The starting design is a 90-residue helical minibinder that lies against a histidine kinase from Leucobacter, or possibly one domain of it. All structures and outcomes here are computed, and none was measured in an experiment.

Target: MSTARSVSGELILAVADQDAAKIHTLLHEIATGHLNATTVILELAAACAGLAELARGEGWRDQMNLAILATQVDSQLDDTIRSEGME

Starting design: MKLSKEERRQELKLIAILVLAIVNNALYKLVKNESIESIEALGDAAEALEKEAKKIVEEDDDVDEEDKNIVLFIRIMKNFLKTPIIDKKN

The binder's first helix covers a largely hydrophobic surface, with Ile17 and Leu20 against target Ile41 and Leu44, and Leu27 against target Cys48 and Leu51. Its third helix sets Ile76 and Phe80 along the target stretch from Gln63 to Thr71, while Arg75 reaches target Asp78. Mutations always refer to the binder, and each variant is compared with its parent, the best design so far.

What happens with p.Gln10Trp + p.Leu20Phe + p.Leu72Ser?

Prediction: The variant comes out far behind. Trp10 trades a hydrogen bond to the target's Ile30 backbone for nonpolar contact with Ile30 and Ala31. Phe20 extends to target Ala45, while Ser72 largely lets go of target Thr71. Any of the three could be responsible.

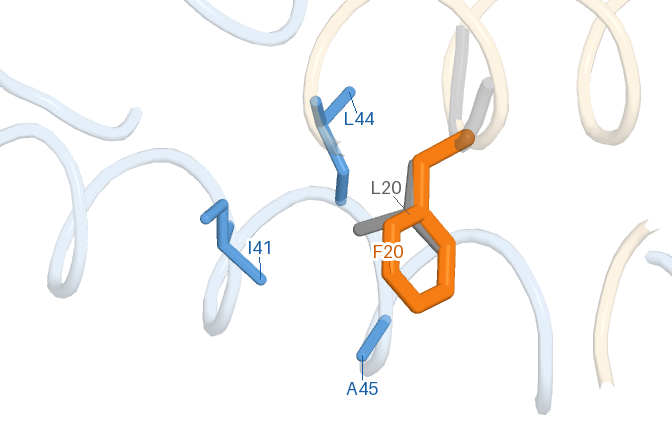
Position 20 in p.Leu20Phe, with the old side chain gray, the new one orange, and target Ile41, Leu44 and Ala45 blue. These views use one predicted model apiece and draw its polar contacts as dashes; the text counts only contacts that most of the models share.

How does p.Arg75Lys fare in the third helix?

Prediction: Computed affinity is about unchanged. Lysine gives up arginine's hydrogen bonds to target Asp74 and Ser75, but keeps the salt bridge to Asp78 and leans on Thr71. Those hydrogen bonds appear dispensable. The parent stays.

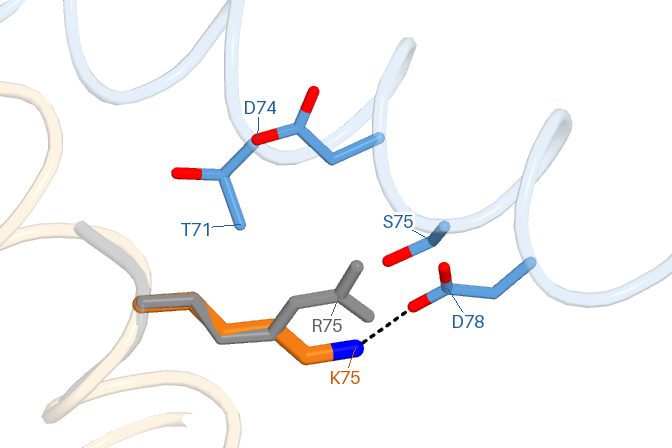
The p.Arg75Lys site with target Thr71, Asp74, Ser75 and Asp78.

What does p.Leu20Tyr do in the first helix?

Prediction: Modelled affinity falls. Tyrosine retains leucine's contacts with target Ile41 and Leu44 and adds Ala45 and Cys48. Touching more residues need not mean fitting better: a rigid ring with a polar tip may suit this greasy patch poorly.

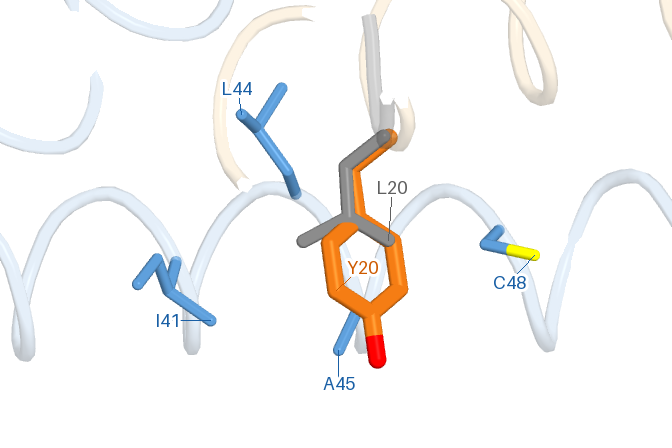
The p.Leu20Tyr site with target Ile41, Leu44, Ala45 and Cys48.

What follows from p.Asn25Ala, farther along that helix?

Prediction: The variant comes out ahead and becomes the parent. Alanine still rests on target Val15 and Ala16, and binder Lys29 now meets Ala16 and hydrogen-bonds to its backbone. Replacing a polar amide with a small, helix-favoring methyl group plausibly lets the surfaces settle together.

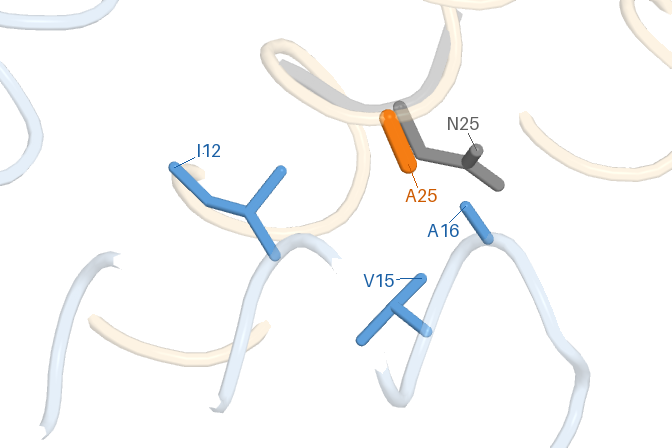
The p.Asn25Ala site with target Ile12, Val15 and Ala16.

How does p.Gln10Arg + p.Ile17Leu + p.Arg75Lys compare?

Prediction: The combination is computed to be unfavorable. Arg10 loses the hydrogen bond to target Ile30, Leu17 exchanges target Ala37 for Leu11, and Lys75 this time lacks the bridge to target Asp78. Lys75 alone was neutral in the earlier parent, which casts suspicion on the other mutations without separating them.

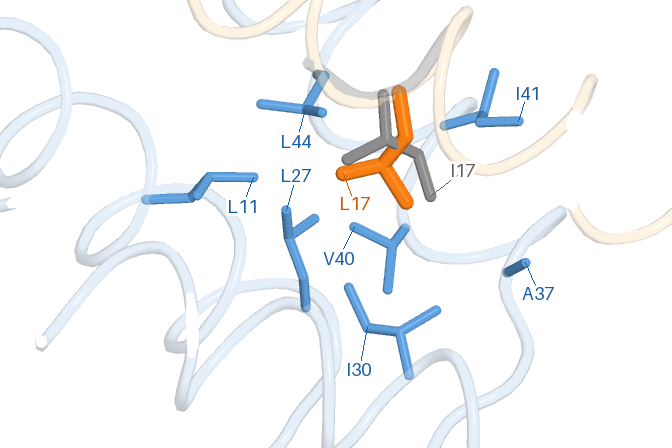
The p.Ile17Leu site among target Leu11, Ile30, Ala37, Val40, Ile41 and Leu44.

What is the effect of p.Asp87Ser, near the binder's end?

Prediction: The variant is about level with the parent, which is retained. Asp87 only grazes target Arg56 here, and serine finds no lasting partner, so little changes at the interface.

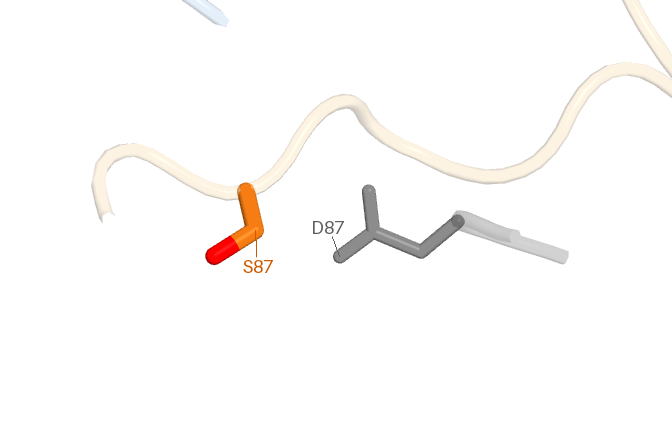
The p.Asp87Ser site, with the old binder overlaid on the new pose and no target residue near enough to draw.

How does the first helix respond to p.Ala21Phe?

Prediction: Expected affinity falls sharply. Alanine touches target Leu11, and phenylalanine adds Val15, but binder Ala25 and Lys29 both lose their hold on target Ala16. The ring probably props apart helices that otherwise approach closely.

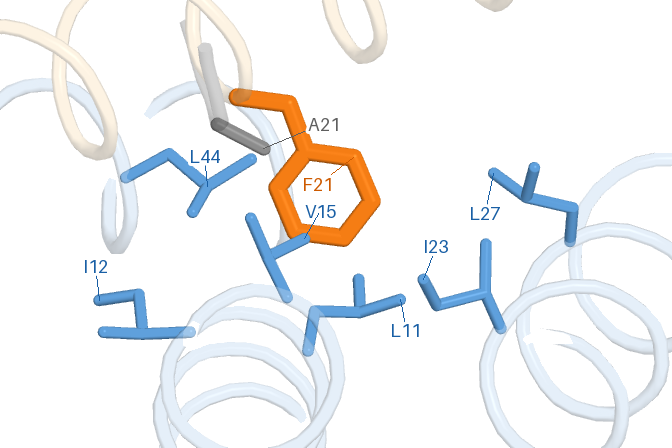
The p.Ala21Phe site with target Leu11, Ile12, Val15 and Leu44.

What comes of p.Arg75His + p.Phe80Met + p.Ile85Thr, all in the third helix?

Prediction: This variant comes out behind. His75 gives up the bridge to target Asp78 and hydrogen-bonds to target Thr71, while binder Asn79 loses its own bond there. Met80 keeps target Met64 and gains a backbone hydrogen bond with Arg56, but leaves Cys48, Ala52 and Gln63. Thr85 loses only a marginal contact. Reduced hydrophobic coverage is one possible cause.

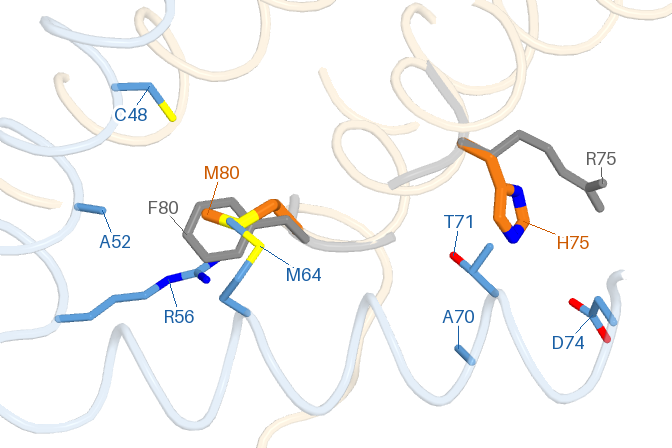
The p.Phe80Met and p.Arg75His sites with target Cys48, Ala52, Arg56, Met64, Thr71 and Asp74.

Where does p.Leu27Lys + p.Asn79Gln + p.Pro84Phe land?

Prediction: It lands far behind the parent. Lys27 brings a charge beside target Leu51 and Ala52 and loses Cys48. The longer Gln79 misses asparagine's hydrogen bonds to target Thr71 and Asp74, while Phe84, like proline, only skims target Gln63. The first two changes look costly, though neither is tested alone.

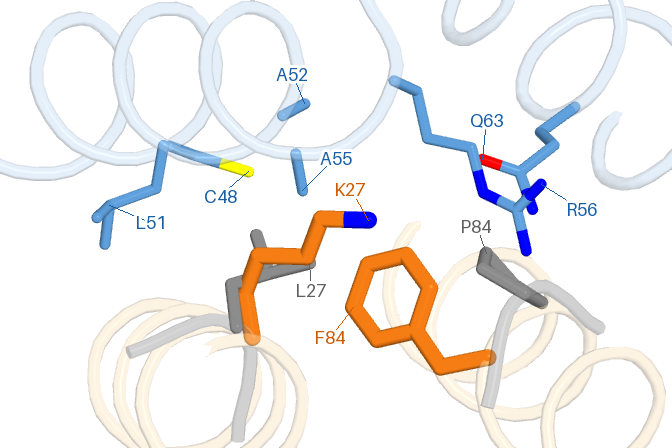
The p.Leu27Lys and p.Pro84Phe sites with target Cys48, Leu51, Ala52 and Gln63.

What about p.Ala21Leu + p.Leu30Glu + p.Phe73Gly?

Prediction: Computed affinity falls. Leu21 spreads from target Leu11 onto Ile12, Val15 and Leu44, and Glu30 gains a salt bridge to target Arg56, but binder Asn24 loses its hydrogen bonds to the target backbone. Crowding at position 21 may again contribute. Gly73 also drops a faint contact with target Ile41 and could loosen the third helix.

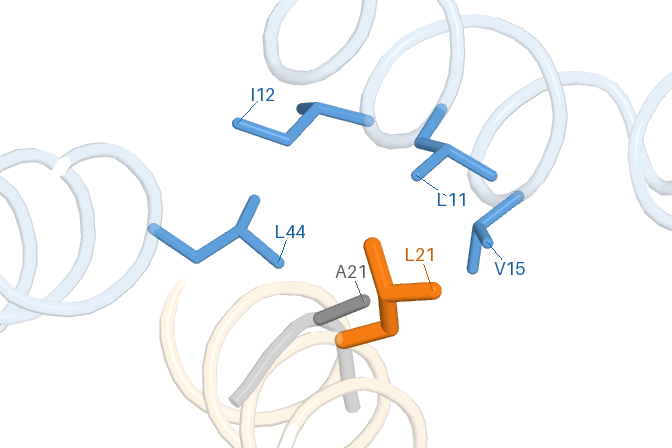
The p.Ala21Leu site with target Leu11, Ile12, Val15 and Leu44.

How does p.Leu20Met + p.Lys54Asn + p.Ile76Tyr perform?

Prediction: The set is computed to be unfavorable. Met20 adds target Ala45, and Asn54, in the second helix, forfeits a salt bridge to target Asp78. Tyr76 keeps target Ile68 but shifts from Thr71 toward Met64 and Ala67. Either lost charge pairing or altered packing could account for the result.

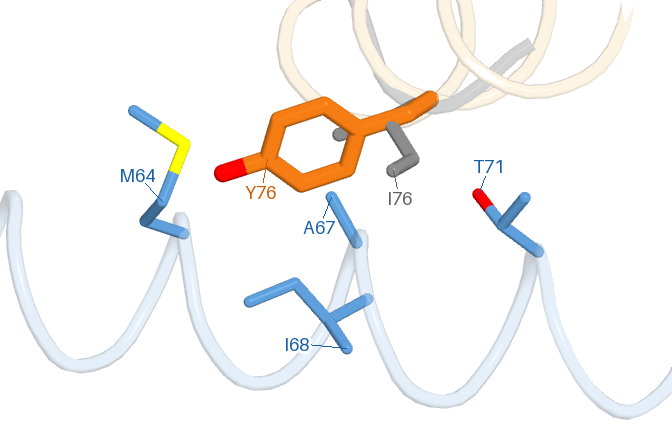
The p.Ile76Tyr site with target Met64, Ala67, Ile68 and Thr71.

What does p.Pro84Leu change?

Prediction: Modelled affinity rises, and Leu84 is carried forward. Proline brushes target Gln63, leucine brushes both Gln63 and Arg56, and binder Thr83 eases off target Leu66. These contacts do not explain the gain. Proline lacks a backbone amide hydrogen, so replacing it may steady the third helix.

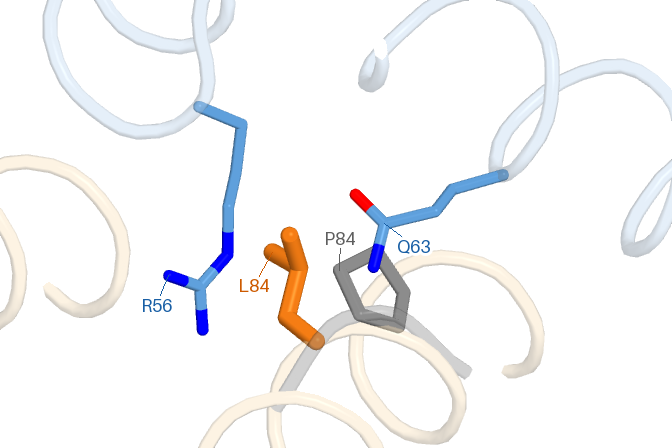
The p.Pro84Leu site with target Arg56 and Gln63.

What results from p.Leu14Gln + p.Leu72Ala + p.Phe80Ala?

Prediction: The mutations are computed to be strongly unfavorable together. Gln14 retains little of leucine's contact with target Ile30 and Ala31, Ala72 scarcely reaches target Thr71, and Ala80 cannot replace the ring against target Gln63 and Met64. Binder Gln10 also loses its hydrogen bond. Stripping nonpolar surface from both helices is the likely cost.

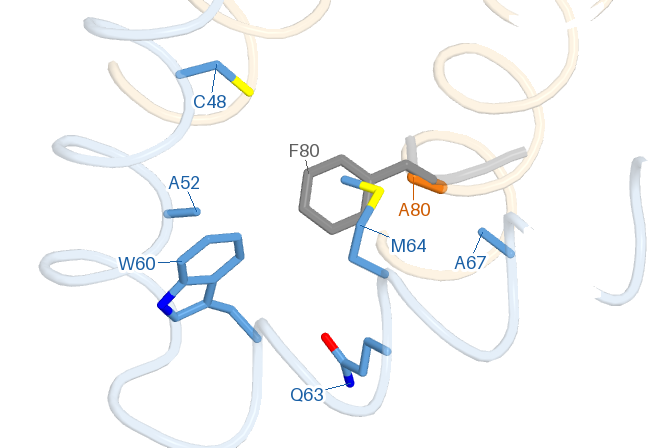
The p.Phe80Ala site with target Trp60, Gln63, Met64 and Ala67.

How does p.Ala21Gln + p.Leu42Gln + p.Asn79Ala turn out?

Prediction: Expected affinity drops steeply. Gln21 hydrogen-bonds to the backbone of target Ser8 and Ile12, yet binder Ala25 parts from target Ala16, as it did with Phe21. Ala79 cannot hydrogen-bond to target Thr71, and Gln42 loses a glancing contact with target Val15. This is consistent with limited room at position 21, although the other mutations may share the blame.

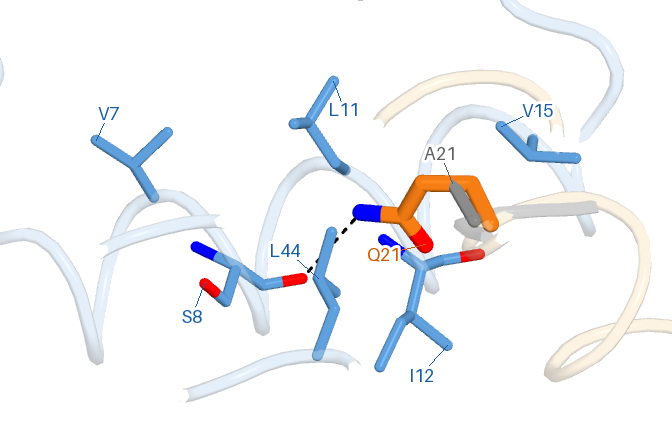
The p.Ala21Gln site with target Ser8, Leu11, Ile12, Val15 and Leu44.

What is the outcome of p.Asp87Val?

Prediction: Computed affinity holds about steady, and the parent stays. In this parent Asp87 forms a salt bridge with target Arg56, whereas valine lies against Arg56 and Gln63. Either the bridge is worth little or the new packing makes up for it.

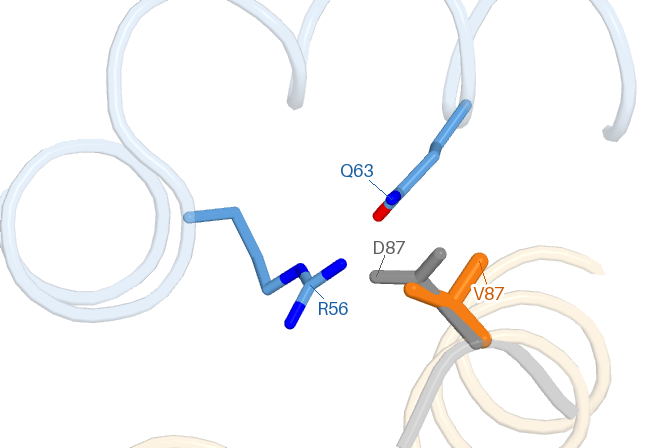
The p.Asp87Val site with target Arg56 and Gln63.

How does p.Gln10Met + p.Asn24Ala + p.Thr83Ile measure up?

Prediction: The variant comes out ahead, and all three mutations pass into the parent. Met10 replaces the hydrogen bond to target Ile30 with packing against Ala31 and Ala37. Ala24 keeps target Ile12 but gives up Ala47, Cys48, Leu51 and the hydrogen bonds to the target backbone, while binder Val23 now meets Cys48. Ile83 settles on target Gln63, Leu66 and Ala67, where threonine made little contact. Better nonpolar fit may outweigh the lost bonds, but no single mutation can be credited.

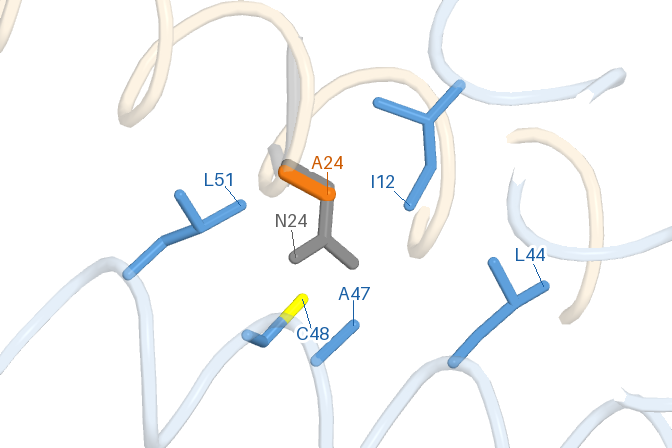
The p.Asn24Ala site with target Ile12, Leu44, Ala47, Cys48 and Leu51.

What happens with p.Arg75Gln?

Prediction: The mutation is computed to be roughly neutral and is not kept. Glutamine trades the salt bridge to target Asp78 for contact with Thr71, and binder Met10 slips off target Ala31. Even the positive charge at position 75 seems optional.

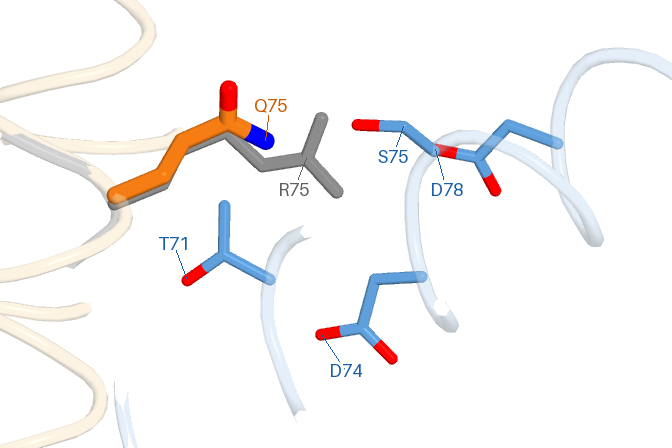
The p.Arg75Gln site with target Thr71, Asp74, Ser75 and Asp78.

How does p.Ala24Met fare?

Prediction: Modelled affinity falls, so Ala24 stays. Methionine reaches beyond target Ile12 to Ala47, Cys48 and Leu51, but binder Val23 and Leu27 both lose Cys48. The long side chain appears to win its contacts at its neighbors' expense.

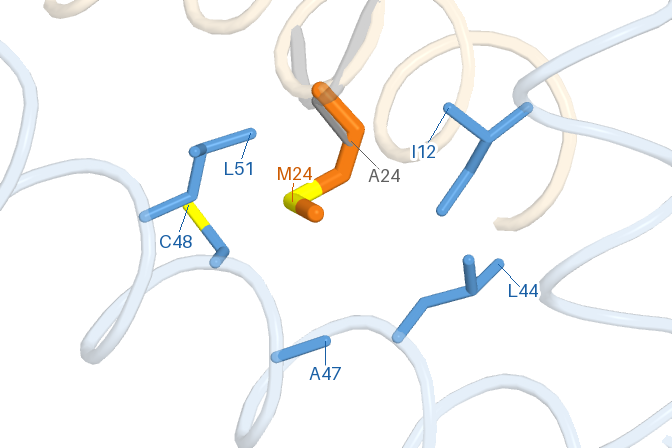
The p.Ala24Met site with target Ile12, Leu44, Ala47, Cys48 and Leu51.

The best design overall carries p.Gln10Met + p.Asn24Ala + p.Asn25Ala + p.Thr83Ile + p.Pro84Leu. It comes out far ahead of the start in the prediction, with a confidently modelled interface.

Final design: MKLSKEERRMELKLIAILVLAIVAAALYKLVKNESIESIEALGDAAEALEKEAKKIVEEDDDVDEEDKNIVLFIRIMKNFLKILIIDKKN

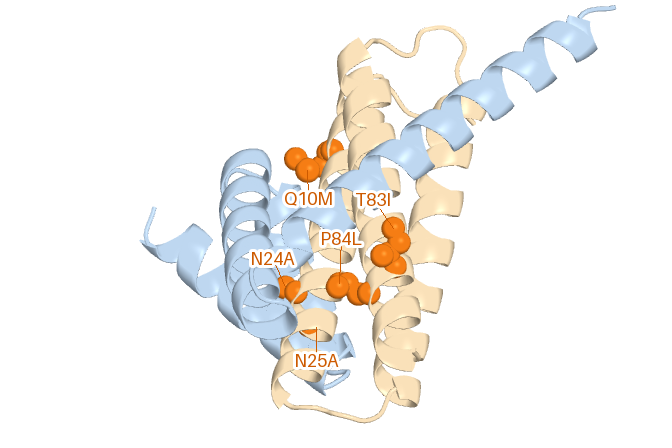
The final complex, with the target pale blue, the binder pale orange, and side chains that differ from the start as orange spheres.

Against this target, the predictions favor a mostly hydrophobic face built from two helices. On the binder's first helix, Met10, Leu14, Ile17 and Leu20 cover the target patch from Ile30 to Leu44, while Val23, Leu27 and Val31 follow the target from Cys48 to Ala55. Medium-sized nonpolar side chains suit these sites. Binder positions 21, 24 and 25, facing target Leu11, Ile12, Val15 and Ala16, do best as alanine among the residues tried.

On the third helix, the favored design has nonpolar Ile76, Met77, Phe80 and Ile83 along target Gln63 to Thr71, with leucine replacing proline at binder position 84. Binder Lys13, Lys29 and Asn79 supply hydrogen bonds to target Thr38, Ala16 and Thr71 respectively, though their separate worth is untested. The salt bridges from binder positions 75 and 87 can each be replaced at little predicted cost.

The predictions argue against bulk at binder positions 21 and 24 and an aromatic ring at 20, even when these add contacts. Less certainly, since the evidence comes from combined mutations, they also discourage polar residues at 14 and 27, removing the ring at 80, and giving up Asn79.